Designing a minibinder against an IMPACT family protein from Asaia

The site on this Asaia IMPACT family protein posed a mixed chemical problem. An exposed strand offered backbone hydrogen bonds, but its hydrophobic side chains lay among charged ones, so a binder had to cover nonpolar surface while accommodating nearby carboxylates. All structures and binding changes described here came from computational prediction, not measurement.

Target sequence: MTRTLVAETQLDTVVKKSLFRVHAAPIAREEDAREFFDRVSVADATHNCWAWRIGGRYRSFDDGEPGGTAGRPILQAIDSQEFDRVAVIVVRWFGGIKLGAGGLVRAYGGAAASCLKQGEAVEIVPMQRLGFHATFSLLPIIQARLSDWDATQEECSFDETGAGLTLSVPLSRSETIQGALQDLLRGGAVRMLDEPAQEQTDQQG

Starting binder, 68 residues: RDELSEEEFDELIALAAEYAASLYAAASSSSSRRPDIEAKRREDSNGREGVLIRVNGWWYMVYDRRSR

Folding the sequences together gives this model.
């Protein structure tokens, strides 16, 4: 499951008199994160710490906090809540009480997590479409597996021996589901219908 | 949760299209390319309503967080 924010959101948190102002925003590209951080950063704040993730790419920044105590906890909050394509910045004003390294990790991570949790988000699941033919005897078996696969049946076109089926399955589970289908179909063809790599790698398999 | 209003459904389609277009633009060096978009209301096999959207050959199922 992947989540993304529908709009910018913010939340203030106070820990040991330090103010942690969290801003989170949806982003599409690294430049969006940079522009967002530039817009929100406060030069007179004690620290402006941030992280972002776009798929397999990510970055974090501690802005003078001890290494690994701010940016990495923020990134971990993004990842643990399964967000993607988001940027989070935490602006801190020191309140006069030191938190220690463990306290900083908890404060930055907790503030980021709380801000993300209250944000309005949508779940987006990358899908792979699979096409195949199933005999009448096999149809109920496959259809009984759809909920276990988190799959959606898009089309079912009957013929004299069974049905041509089109399923949408989560991309992350596509290889496993293809294997299960191939076993059920006893080696019958399973086609990937919407992959841009129509370089026929699937056609030769 | 069980049923999205027409307005909620339209918002979900727009957000899904924007998110999917951003994935496509990030994979492409052209930011001016408009995605080829198709969207359909779908109920998954667990009864959750969402939007199955196609953007330039890539498919996504998008769920409103509130519908869970």
């Amino acid at each position: 499951m992947t989540r993304t924010l529908v709009a910018e959101t913010q939340l203030d948190t106070v820990v040991k008199k330090s103010l942690f102002r969290v801003h989170a925003a949806p982003i599409a590209r690294e430049e969006d994160a940079r522009e967002f951080f530039d817009r929100v950063s406060v030069a007179d704040a004690t620290h402006n710490c941030w992280a972002w993730r776009i798929g397999g790419r990510y970055r974090s920044f501690d802005d003078g906090e001890p290494g690994g105590t701010a940016g990495r906890p923020i990134l971990q909050a993004i990842d643990s809540q399964e967000f993607d394509r988001v940027a989070v910045i935490v602006v801190r004003w020191f309140g006069g009480i030191k938190l220690g390294a463990g306290g900083l990790v908890r404060a930055y991570g907790g503030a980021a997590a709380s801000c993300l949790k209250q944000g309005e988000a949508v779940e987006i699941v990358p899908m792979q479409r699979l096409g195949f033919h199933a005999t009448f005897s096999l149809l109920p078996i496959i259809q009984a597996r759809l909920s276990d696969w988190d799959a959606t049946q898009e089309e079912c076109s009957f013929d004299e021996t069974g049905a041509g089926l089109t399923l949408s399955v989560p991309l992350s589970r596509s290889e496993t589901i293809q294997g299960a289908l191939q076993d059920l179909l006893r080696g019958g063809a399973v086609r990937m219908l919407d992959e841009p790599a129509q370089e026929q790698t699937d056609q030769q398999g | 949760r069980d049923e999205l209003s027409e307005e909620e459904f339209d918002e979900l389609i727009a957000l899904a299209a924007e998110y999917a277009a951003s994935l496509y633009a990030a994979a492409s060096s052209s930011s001016s390319r408009r995605p080829d978009i198709e969207a359909k209301r779908r109920e998954d096999s667990n009864g959750r309503e969402g939007v199955l959207i196609r953007v330039n050959g890539w498919w996504y199922m998008v769920y409103d967080r509130r519908s869970r």

In the starting model, the binder's third strand paired with the target's Glu123, Val125 and Met127. Its helix lay against target Val6, Val122 and Ile124, and a loop reached target Leu146 and Ser147.

Trial 1. Tyr63His was tried, and predicted binding dropped. In the third strand, Tyr63 had paired its backbone with target Glu123 and rested against that residue and Val125. The variant could not be placed reliably, perhaps because the smaller, more polar histidine covered this surface poorly.

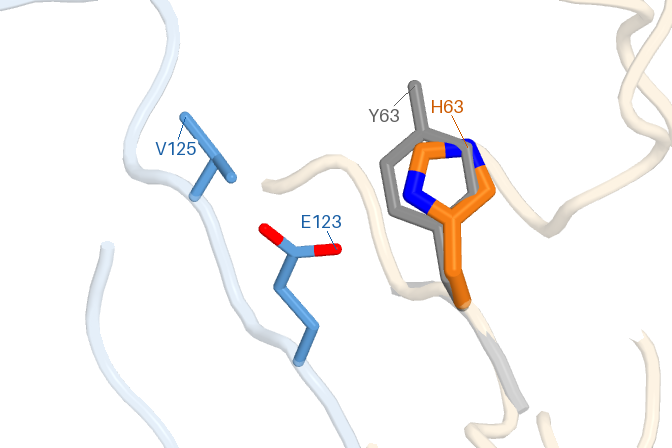
Tyr63His near target Glu123 and Val125, with the old side chain gray, the new one orange and target residues blue. Dashes in these pictures mark polar contacts in a single prediction; some don't hold up in repeat predictions, and the text doesn't count them.

Trial 2. When introduced together, Leu23Trp and Leu52Tyr impaired predicted binding. Leu23 in the helix had touched target Arg85, and Leu52 in the second strand had touched target Glu154. Either aromatic ring may have been too bulky, but no dependable binding arrangement emerged to show which.

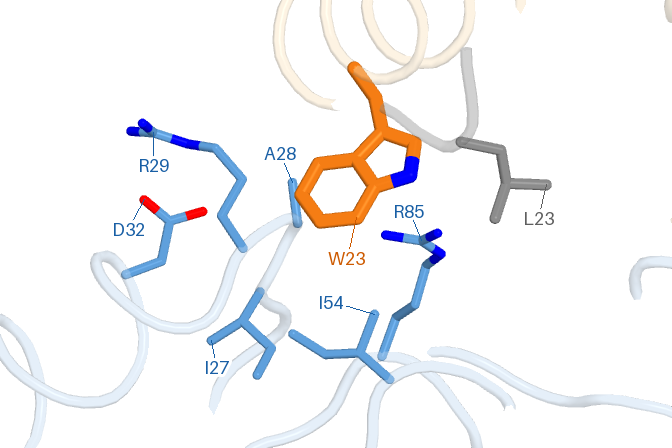
Leu23Trp, laid onto the earlier design's pose, near target Ile27, Ala28 and Arg85.

Trial 3. With Leu52Gln and Arg65Lys in place, computed binding stayed about level. Gln52 replaced a nonpolar contact with a hydrogen bond to target Glu154. Lys65, in the loop after the third strand, touched target Arg3 but still set one positive charge beside another. Neither change was kept.

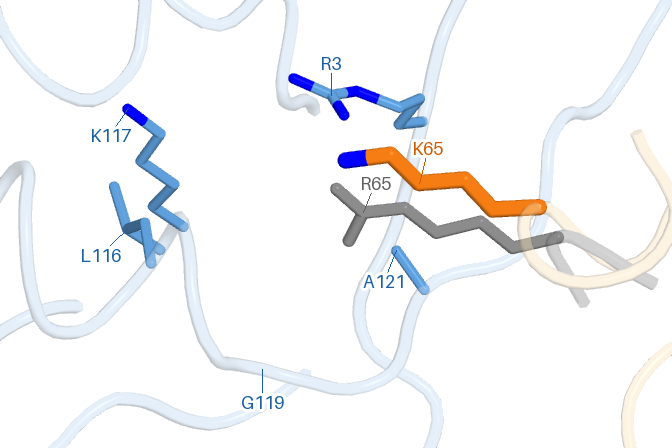
Arg65Lys near target Arg3 and Ala121.

Trial 4. Met61Arg with Arg66Gln probably left the binder holding less tightly, by the model's estimate. Met61 in the third strand had paired with target Val125 and lain against Met127, whereas loop residue Arg66 had no stable partner. A charge on that nonpolar patch was the likelier cause, although the variant's placement was uncertain.

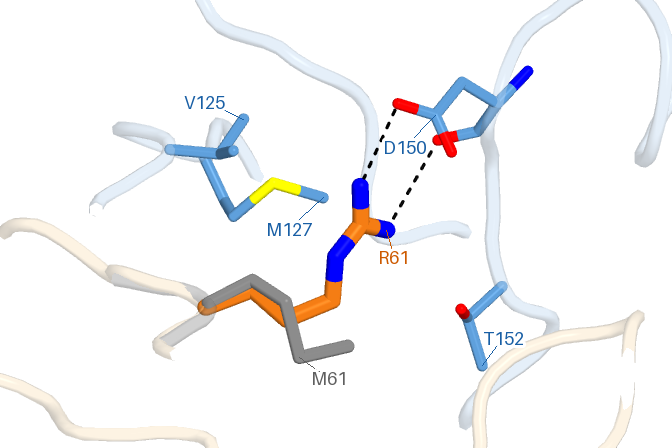
Met61Arg near target Val125, Met127, Asp150 and Thr152.

Trial 5. The Asp44Asn variant's predicted affinity was much higher than that of the best design so far. Asp44 in the first strand had only grazed target Thr152, and Asn44 also brushed Asp150 and Ala151. The binder's Ser45 exchanged hydrogen bonds to target Leu146 and Ser147 for backbone pairing with Ala151, and its Asn46 bonded to the Ser147 backbone. Removing a negative charge near target Asp150 plausibly let this loop settle. The change was carried forward.

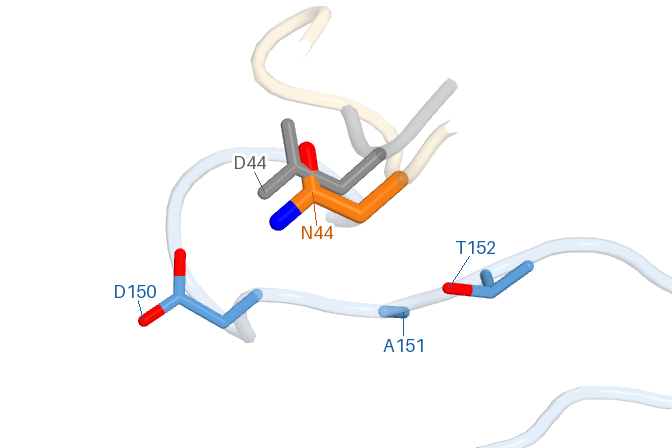
Asp44Asn beside target Asp150, Ala151 and Thr152.

Trial 6. Arg48Ile, Val62Ile and Arg68Tyr were tried together, and modelled binding dropped sharply. Ile48 in the second strand lost arginine's salt bridge to target Glu123, which the terminal Tyr68 touched but could not offset in charge. Ile62 in the third strand retained target Ile124 but lost Val122. Either loss could have mattered.

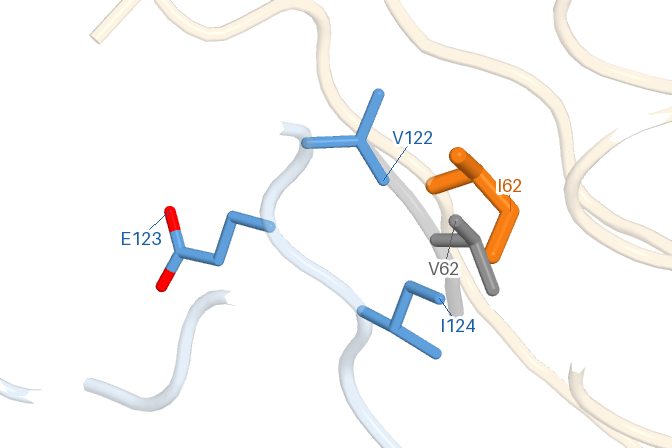
Val62Ile beside target Val122, Glu123 and Ile124.

Trial 7. When introduced into this binder, Arg65Asp had little effect on predicted binding. Aspartate turned the repulsion with target Arg3 into a salt bridge and kept the backbone bond to Ala121, but it now sat near target Glu123. One unfavorable charge pair had apparently replaced another, and the change was dropped.

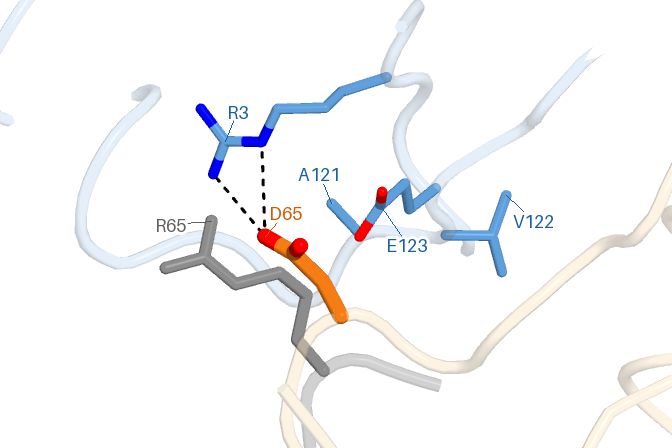
Arg65Asp among target Arg3, Ala121, Val122 and Glu123.

Trial 8. With Glu43Arg and Arg65Ala in place, computed binding rose. Position 43 in the first strand only skimmed target Thr152, before and after. Ala65 kept the backbone bond to target Ala121 and touched Val122, with no charge to oppose Arg3 or Glu123. That neutrality may have helped, as may the loss of another acid near the acidic target surface. Both changes were carried forward.

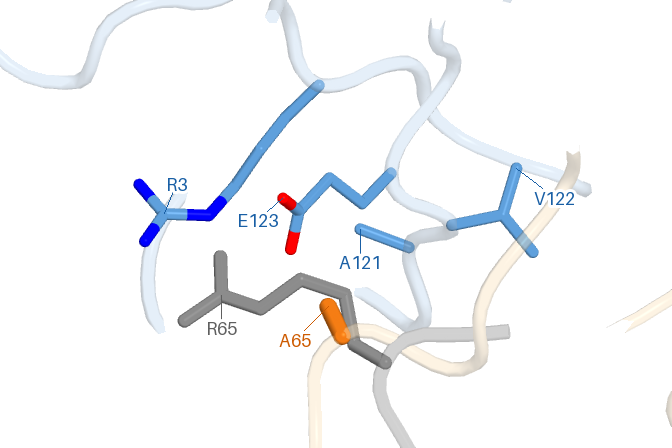
Arg65Ala among target Arg3, Ala121, Val122 and Glu123.

Trial 9. Glu18Ile, Leu52Ala and Tyr63Asn probably left the binder holding far less tightly, according to the model. Ile18 gave the helix a new contact with target Val6, while Ala52 lost leucine's faint contacts. Asn63 hydrogen-bonded to target Glu123 but no longer covered Val125. The binder shifted, and its Ser45 left target Leu146, Ser147 and Ala151. The result again suggested a need for a large ring at position 63, without isolating it.

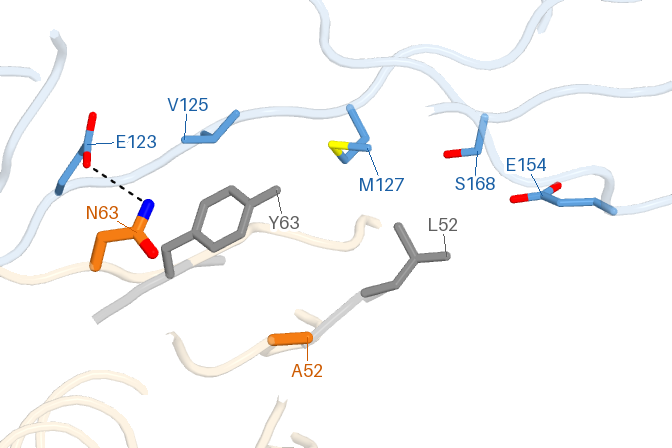
Tyr63Asn and Leu52Ala near target Glu123, Val125, Met127 and Glu154.

Trial 10. For Ser45Trp, Tyr60Leu and Met61Leu combined, predicted affinity was far below that of the best design so far. Ser45 had fitted against target Leu146, Ser147 and Ala151, while Tyr60 in the third strand had covered target Ile124 and Pro126 and Met61 had reached Met127 and Thr152. Tryptophan may have crowded the loop, but the variant had no trustworthy placement to confirm this.

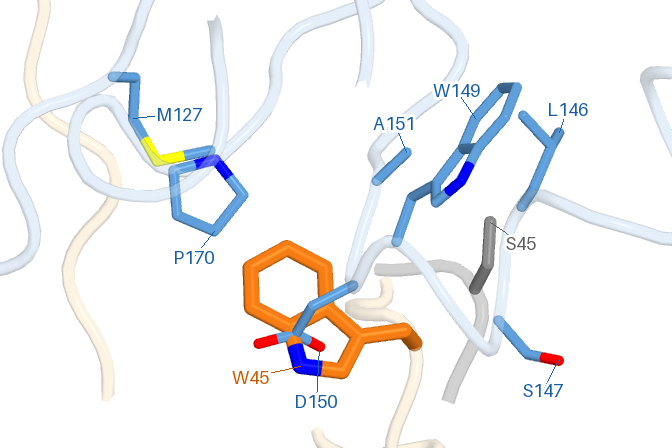
Ser45Trp, laid onto the earlier design's pose, near target Leu146, Ser147 and Ala151.

Trial 11. Asn46Arg was tried, and predicted binding fell. This loop residue kept its contacts with target Ser147 and converted a hydrogen bond with Asp150 into a salt bridge. The contacts did not explain the decline.

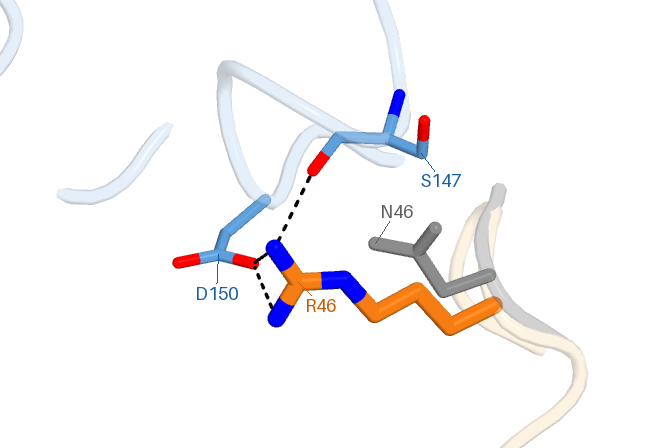
Asn46Arg beside target Ser147 and Asp150.

Trial 12. When introduced into the helix, Ala26Trp left modelled binding about the same. Alanine had scarcely reached target Arg85, whereas tryptophan lay against target Asp32 and Phe36 and hydrogen-bonded to the Pro26 backbone. The binder shifted, however, and its Ser45 lost target Leu146 and Ala151. Gains and losses seemed to cancel, and alanine stayed.

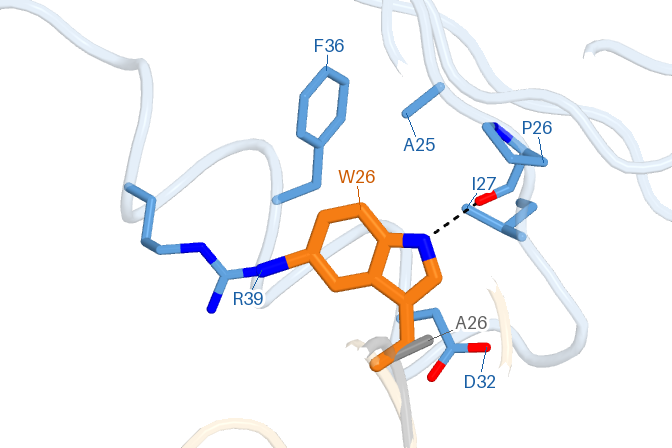
Ala26Trp near target Pro26, Asp32 and Phe36, with the old binder laid onto the new pose.

Trial 13. With Trp59Ser and Met61Arg in place, computed binding fell steeply. Ser59 kept the third strand's pairing with target Met127 but gave up tryptophan's contact with Arg129 and hydrogen bond to Asp194. Arg61 gained a salt bridge to target Asp150, while the binder's Ser45 lost target Leu146 and Ala151. The new ion pair apparently could not repay these losses.

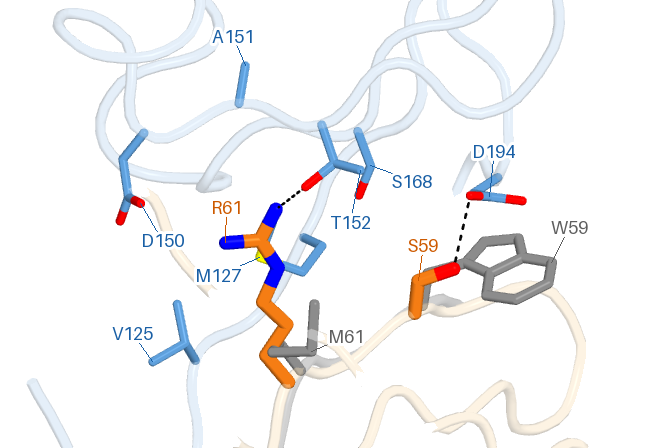
Met61Arg and Trp59Ser near target Met127, Asp150, Thr152 and Asp194.

Trial 14. Ala25Ser with Met61Leu probably left the binder holding much less tightly, in the prediction. Ser25 in the helix lost alanine's marginal contact with target Arg29. Leu61 still touched target Met127 but not Thr152, and the binder's Ser45 again lost target Leu146 and Ala151. Branched leucine may have fitted less well than flexible methionine, though it was not tested alone.

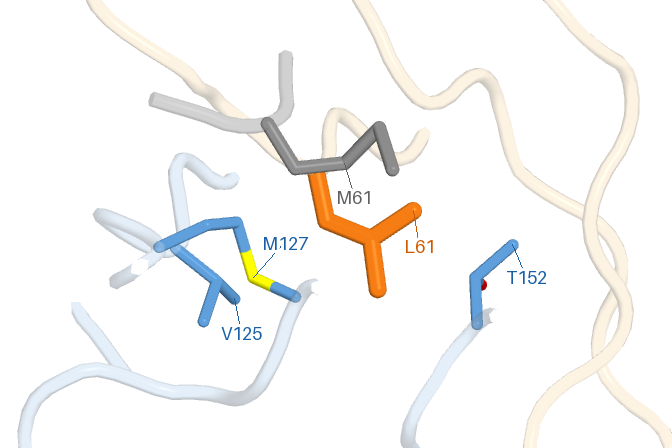
Met61Leu near target Val125, Met127 and Thr152.

Trial 15. With Glu18Gln, Arg42Ala and Arg54Met, predicted affinity was higher than that of the best design so far. Gln18 lay against target Val6 and Ala7, where glutamate had made no lasting contact. Ala42 in the first strand gave up target Thr152, and position 54 in the second had no steady partner either way. The binder shifted, pairing its Tyr19 backbone with target Val6 while its Ala65 released target Ala121. Closer seating of the helix may have explained the gain. All three changes were carried forward.

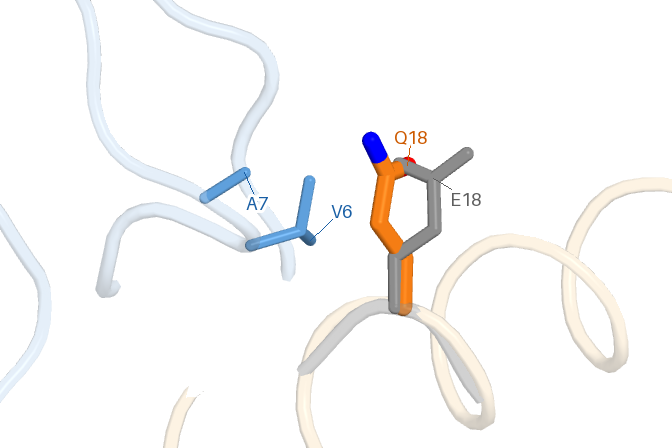
Glu18Gln beside target Val6 and Ala7, with the old binder laid onto the new pose.

Trial 16. Tyr19Phe and Asp64Pro were tried, and modelled binding held about steady. Phe19 preserved the helix's contacts with target Thr4, Val6, Pro26 and Ile124, suggesting that the hydroxyl was dispensable. Pro64, in the loop, added only a glancing contact with target Glu123. Neither was kept.

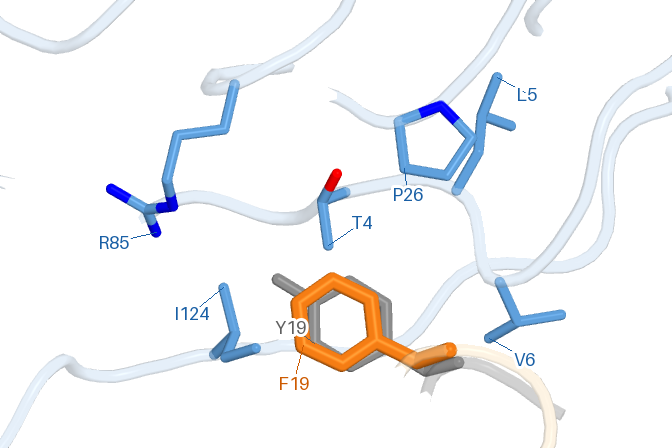
Tyr19Phe among target Thr4, Val6, Pro26 and Ile124.

Trial 17. When introduced together, Gly57Ala and Met61Ile impaired predicted binding. Loop position 57 remained at the fringe of target Asp194 and Glu195. Ile61 kept the strand pairing and touched target Val125 and Met127, but the binder's Lys40 lost its salt bridge to target Glu154. Branching at 61 or lost glycine flexibility could have been responsible.

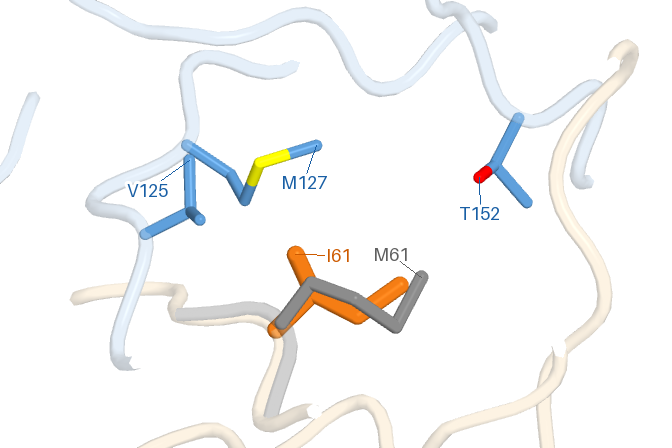
Met61Ile near target Val125, Met127 and Thr152.

Trial 18. With Phe9Met, Ala21Glu and Asn46Arg in place, computed binding stayed about level. Helix positions 9 and 21 made no stable target contact, before or after. Arg46 again formed a salt bridge with target Asp150, while the binder's Tyr19 lost its backbone bond to target Val6. The salt bridge again brought no net benefit, and the changes were discarded.

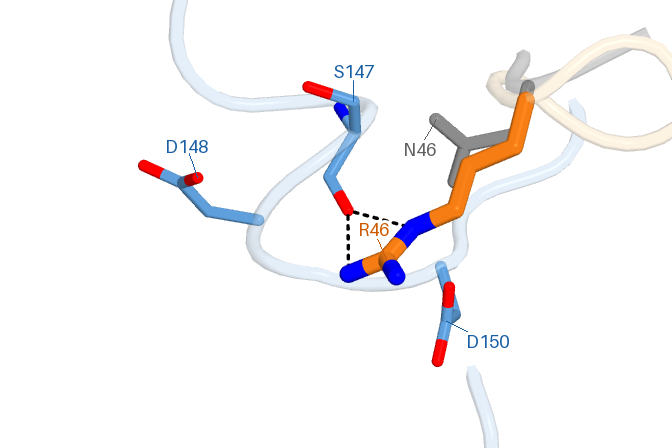
Asn46Arg near target Ser147, Asp148 and Asp150.

The best design overall came from trial 15 and carried Glu18Gln, Arg42Ala, Glu43Arg, Asp44Asn, Arg54Met and Arg65Ala. Its interface was modelled with confidence, and its predicted binding far exceeded that of the starting binder.

Final sequence: RDELSEEEFDELIALAAQYAASLYAAASSSSSRRPDIEAKRARNSNGREGVLIMVNGWWYMVYDARSR

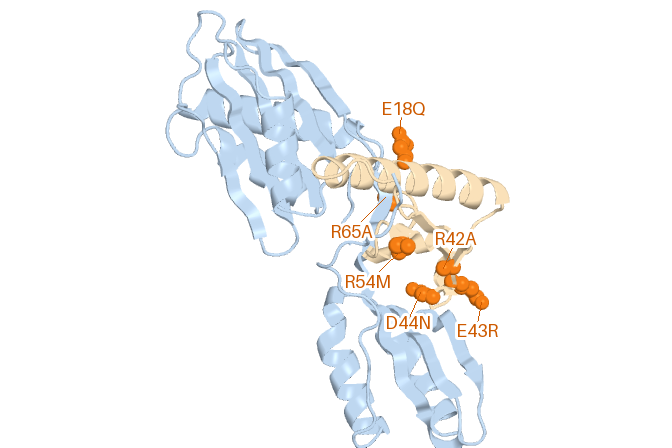
The final complex, with the target pale blue, the binder pale orange and side chains that differ from the start as orange spheres.

For this target, the predictions favored a binder strand paired with target Glu123, Val125 and Met127 and bearing large side chains: Trp59, Tyr60, Met61 and Tyr63. Every variant that replaced one of these fared worse, although only Tyr63 was changed alone. The favored designs also kept Val62 against target Val122 and Ile124, Arg48 opposite target Glu123, and an aromatic ring at helix position 19.

Near target Asp150 and Ala151, the predictions favored neutral, compact polar residues: Asn44, Ser45 and Asn46. Uncharged residues at binder positions 18 and 65 accompanied further gains, though only alongside other changes. The features to avoid appeared to be an acid at 44, smaller side chains at 59 and 63, charge or branching at 61, and possibly bulk at 45. Adding a salt bridge did not by itself improve predicted binding.